# Side-chain substitutions in a minibinder for a zinc uptake regulation protein

The starting design is an 86-residue minibinder that rests a helix, a loop and two strands against a largely helical site on the zinc uptake regulation protein from Acetobacteraceae.

Target: MKEHVTQPSRGVHQASNAPNGRITSLLNDVIEVLTETDFPLSAYDILRCVSRPDRRRLAPPTIYRALEKLIANGLVGRLESRNAFVRIRTGDPSRLVYCICDRCGAAQAVENTSSCQLIDSAAETLGFQVRHRVMEVQGVCAQCSTCPSFSSASQHPNQNDLPTRAPK

Starting design: MEIYRLHLANAIYEEYDIDLLAEYFSEDQLALVHVLIFEKLGPENLRIRYIEAEDGSEYFQFTIKGLEAVEKMEKVLEDFKKEYLQ

The two are predicted to dock like this:
Amino acid sequence: MKEHVTQPSRGVHQASNAPNGRITSLLNDVIEVLTETDFPLSAYDILRCVSRPDRRRLAPPTIYRALEKLIANGLVGRLESRNAFVRIRTGDPSRLVYCICDRCGAAQAVENTSSCQLIDSAAETLGFQVRHRVMEVQGVCAQCSTCPSFSSASQHPNQNDLPTRAPK
Amino acid sequence: MEIYRLHLANAIYEEYDIDLLAEYFSEDQLALVHVLIFEKLGPENLRIRYIEAEDGSEYFQFTIKGLEAVEKMEKVLEDFKKEYLQ
């Protein structure tokens, strides 16, 4: 038999003296936006996604503060080559290599401790002390490697070519 | 009073950092000045970071390319200072 318990105070389940809920709500919104896509988003794209007409007006500095908090907590990664951001789902952010596809723009992260150690060791042979690594590679993802590009598709062997549009 | 600092970020790529010193702005002023910068330069041409320095100072660092963009940014900031800041 299942009983329905009417809790007179269903209210706040507070685990601790949490900070003001305003900034926490924004952090969750940003995480949600980035979690729903495999594509890196610029801060401007994120601002547009979280700034709904009926909810709140977000100012640009607010999004940059939120992103830096999320980066500091290892929840969001910054892609320096793309001026864009991604959700970090697993792994240590300091050991991630981002593989960015030139064809579709998707980014995938791979944790690789060996690569980090090799890079640091190489720098140390110069007497250089590594404080920060940015590890991004650009190429073609597996999905794009198995599909012809649209440029290749325009060289169709099929003889039923669409009429070309002549410029005026 | 100086509301920003300018320095060369990367000579090879002609990139400059403009550090907008947050302490001189109210939150409404920060919001407005960001919007004015976006309108003048285009947000796609701006790399922006929020930085809390070890001494507790806070700033927004705008990385932009080329002296023409620097001149536009400086004009926006000087006009803003004159109209909205004491």

The binder's helix lies across target P60, P61 and Y64, and its loop reaches target Y44 and N83. Its strands also cover Y64 and extend to target R65, E68, R78 and E80. All structures and binding effects here are computed predictions, not laboratory measurements.

## Y50E

Problem: What happens when glutamate replaces tyrosine in the binder's third strand?

Solution: Y50E ranks far lower than the starting design. Y50 rests against target Y64, R65 and E68, whereas the variant has no reliable docked position. Losing the ring and bringing a negative charge near E68 could both contribute.

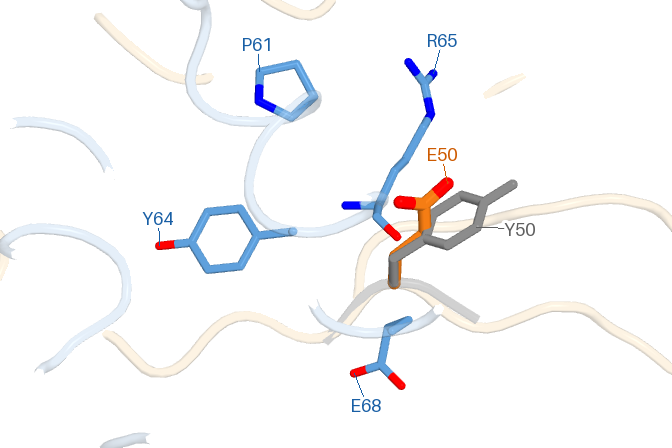
Y50E overlaid on the earlier pose, with the old side chain gray, the new one orange, and target P61, Y64, R65 and E68 blue. Throughout, dashed lines are the polar contacts of just the one model drawn; the discussion ignores those that don't recur across predictions.

## R49W

Problem: How does tryptophan fare in place of the neighbouring arginine?

Solution: R49W comes out far behind in the prediction. R49 forms a salt bridge with target E80 and lies against target R78 despite their shared charge. Bulky, neutral tryptophan cannot make that bridge, which may be why no convincing complex emerges.

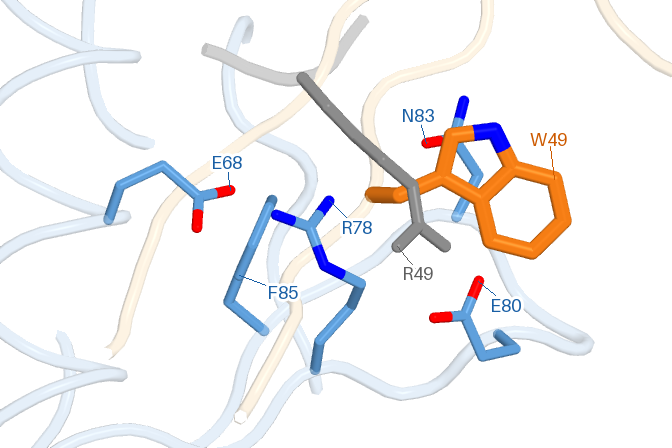
R49W overlaid on the earlier pose, near target R78, E80 and N83.

## D17E

Problem: Does lengthening an acidic side chain in the binder's second strand matter?

Solution: D17E ranks higher and becomes the working design. Neither aspartate nor glutamate makes a lasting contact with the target here, so the contacts do not explain the gain.

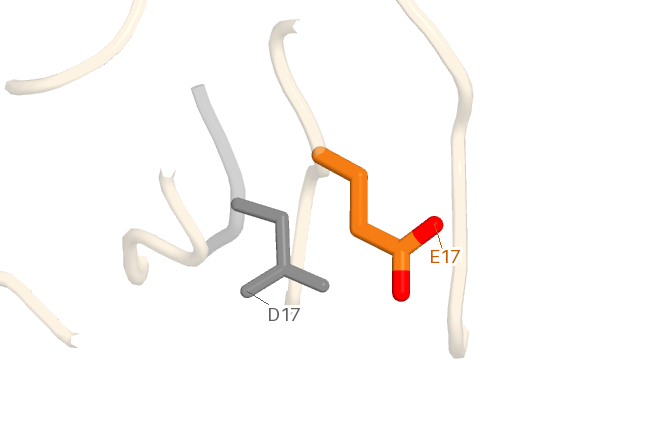
D17E, with no target residue near enough to draw.

## H34Y

Problem: What does exchanging histidine for tyrosine do in the binder's helix?

Solution: H34Y scores far below the working design. H34 sits against target P60 and P61, but the variant cannot be placed with confidence. Tyrosine's projecting hydroxyl may be hard to accommodate by these nonpolar proline rings.

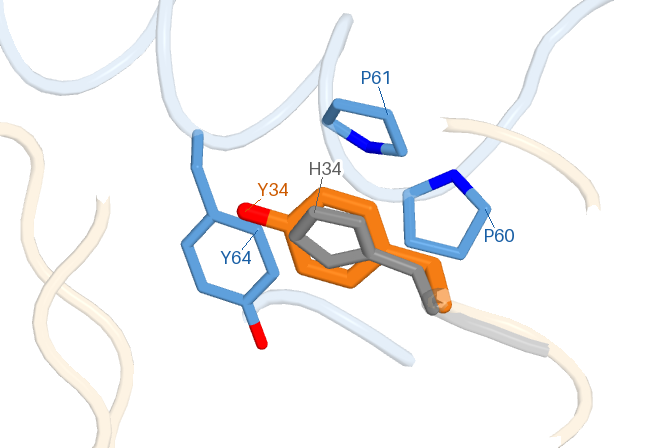
H34Y overlaid on the earlier pose, beside target P60, P61 and Y64.

## F60E

Problem: How does the binder respond to glutamate replacing phenylalanine in its fourth strand?

Solution: F60E is predicted to bind far more weakly. Binder F60 nestles against target P61, Y64 and R65, and without it the docking becomes uncertain. Glutamate could in principle pair with R65, but burying a charge where the ring sat probably costs more.

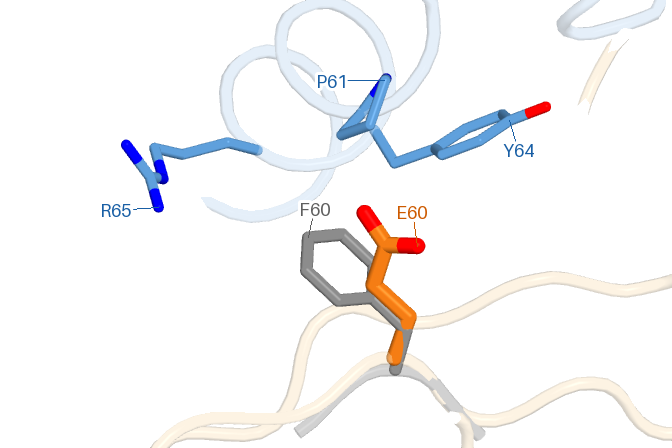
F60E with target P61, Y64 and R65.

## I48V

Problem: What follows from trimming a third-strand isoleucine to valine?

Solution: I48V ranks lower. Both residues touch target Y64, and V48 adds a backbone hydrogen bond to target R78. Valine has one carbon fewer, so a looser fit against Y64 may outweigh the new bond.

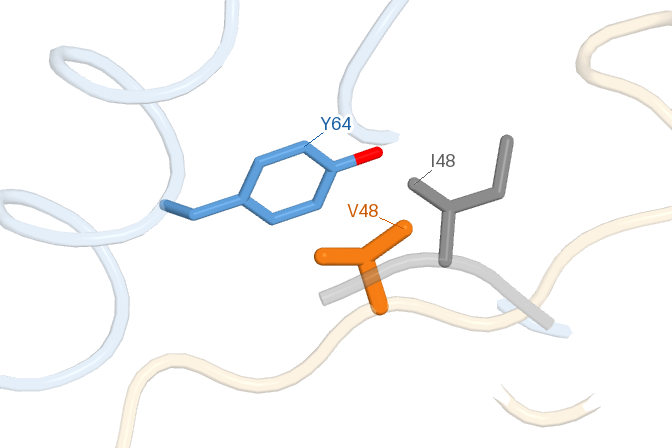
I48V beside target Y64.

## R47T

Problem: What if threonine replaces the adjacent arginine on that strand?

Solution: R47T falls far behind in the prediction. In the working design, R47 leans on target N83 and holds target E80 through a salt bridge and a hydrogen bond to its backbone. Threonine only grazes target R78 and N83, apparently lacking the reach and charge to engage E80.

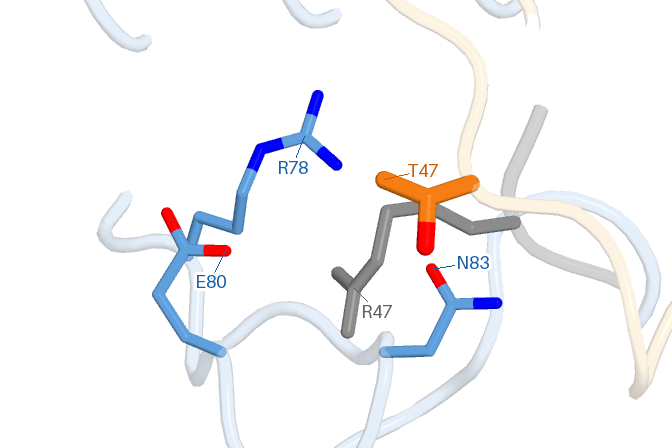
R47T with target R78, E80 and N83.

## E44R

Problem: How does a switch from negative to positive play out in the binder's loop?

Solution: E44R ranks far lower. Binder E44 only brushes target N83, yet the arginine variant has no dependable binding arrangement. So faint a contact does not account for a loss this large.

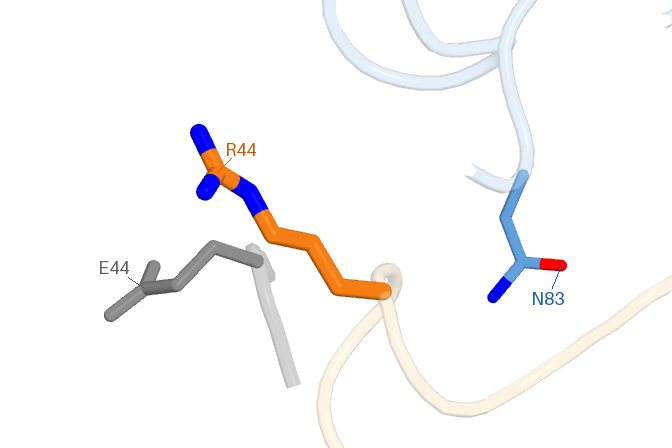
E44R near target N83.

## R49E

Problem: What about the opposite charge reversal, in the third strand?

Solution: R49E scores far below the working design. Arginine's salt bridge to target E80 is no longer possible, and the binder's placement is uncertain. Glutamate might look a natural partner for target R78, but the result suggests that complementing E80 matters more.

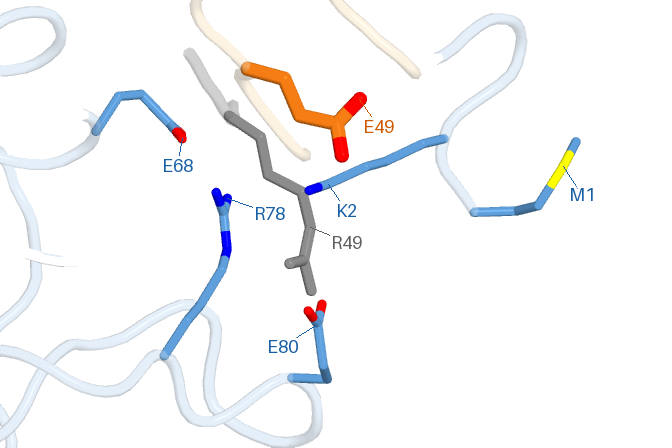
R49E with target residues including E68, R78 and E80.

## H34V

Problem: How does a small nonpolar side chain compare with the helix's H34?

Solution: H34V is predicted to bind much more weakly. Histidine touches target P60 and P61, while the valine variant finds no trustworthy fit. Valine may be too short to cover the prolines, and its branching near the backbone is generally unfavorable in helices.

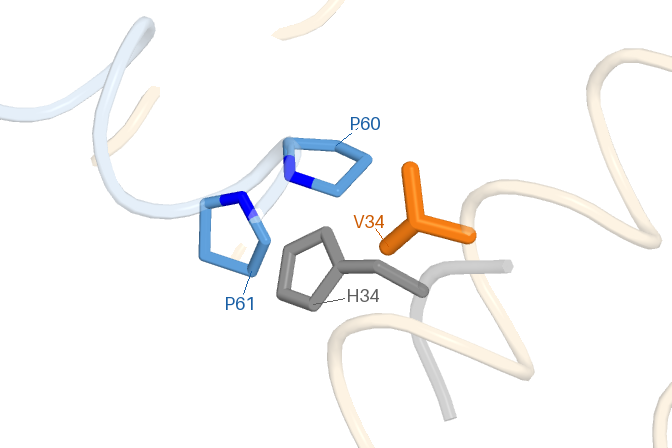
H34V beside target P60 and P61.

## H34F

Problem: And how does phenylalanine compare at the same position?

Solution: H34F comes out ahead in the prediction and joins D17E in the working design. F34 keeps the contacts with target P60 and P61 and adds target Y64. Elsewhere, binder V35 loses touch with P60, and binder Y50 with Y64. Taken with the tyrosine and valine results, this suggests a site that suits a flat, nonpolar ring without a hydroxyl at its tip.

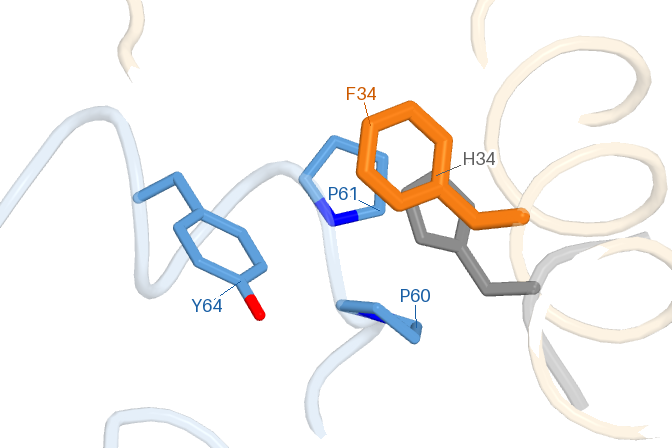
H34F with target P60, P61 and Y64.

## Y50F

Problem: What changes when the third strand's tyrosine loses its hydroxyl?

Solution: Y50F ranks about level, so the working design keeps tyrosine. Either ring lies against target R65 and E68. Set beside Y50E, this points to the ring as the useful part, with the hydroxyl adding little.

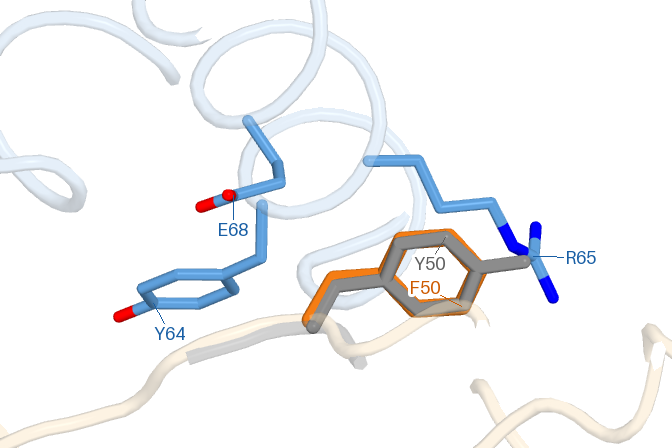
Y50F with target Y64, R65 and E68.

## A31D

Problem: What comes of replacing a helix alanine with aspartate?

Solution: A31D leaves the prediction essentially unchanged and is not kept. Alanine skims target A59 and P61, while aspartate settles against A59. The position seems peripheral enough to tolerate a charge without profiting from it.

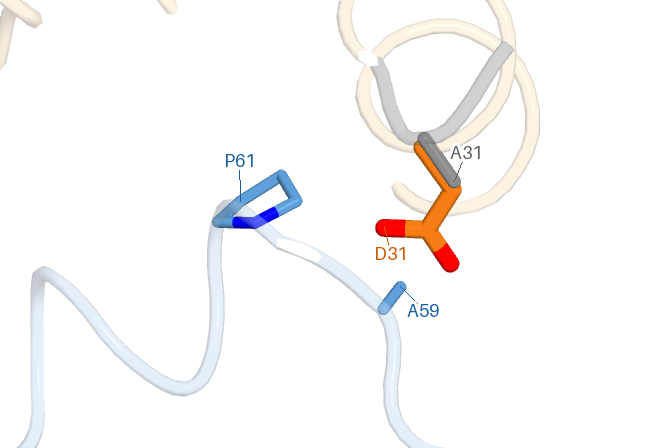
A31D beside target A59 and P61.

## L46K

Problem: How does lysine do in place of leucine in the binder's loop?

Solution: L46K ranks far lower. L46 makes a backbone hydrogen bond to target N83, and the variant has no well-defined position on the target. Lysine has the same backbone atoms, so that bond alone does not explain the drop; leucine may help shape the loop.

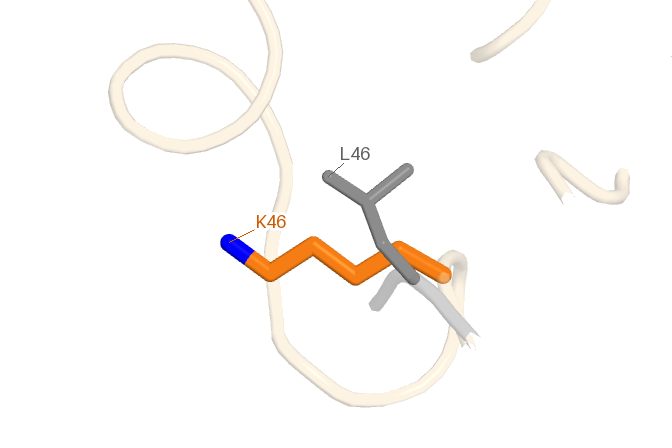
L46K overlaid on the earlier pose, with no target residue near enough to draw.

## R49K

Problem: What is the effect of swapping the third strand's R49 for lysine?

Solution: R49K scores about even with the working design, and arginine stays. The binder shifts on the target, but lysine likewise lies against target R78 and forms a salt bridge with target E80. Given the large predicted losses with tryptophan and glutamate, positive charge appears to be what counts.

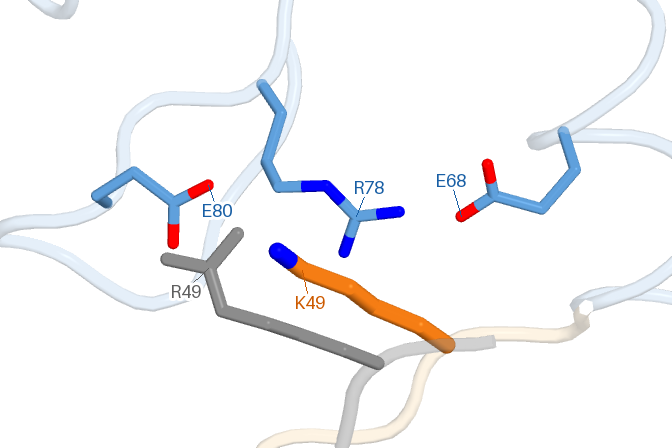
R49K with target E68, R78 and E80.

## The final design: D17E+H34F

The best design overall carries D17E+H34F. It ranks far higher than the start, and its interface is predicted with confidence.

Final design: MEIYRLHLANAIYEEYEIDLLAEYFSEDQLALVFVLIFEKLGPENLRIRYIEAEDGSEYFQFTIKGLEAVEKMEKVLEDFKKEYLQ

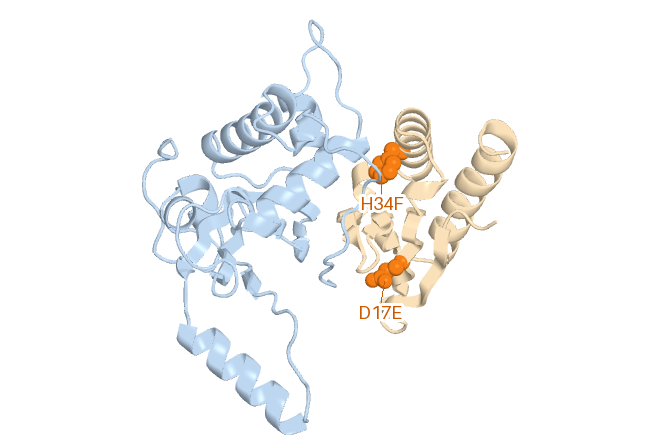
The final complex, with the target pale blue, the binder pale orange, and the D17E and H34F side chains as orange spheres.

## What this target wants from a binder

The predictions favor nonpolar cover over target P60, P61 and Y64. That means phenylalanine at binder positions 34 and 60, and isoleucine over valine at 48. An aromatic ring at 50, with or without a hydroxyl, suits target R65 and E68. Binder L30, F38 and P43 add packing, and binder E27 pairs with target R65, though no step tests these four.

Near target E80, the predictions favor long, positive side chains: arginine at binder position 47, and arginine or lysine at 49. They also favor keeping the binder's E44 and L46 by target N83, and glutamate at 17 for reasons the contacts leave open.

The substitutions predicted to weaken binding most, and so the ones to avoid, are glutamate at binder positions 49, 50 or 60, tryptophan at 49, threonine at 47, tyrosine or valine at 34, and the positive loop replacements E44R and L46K.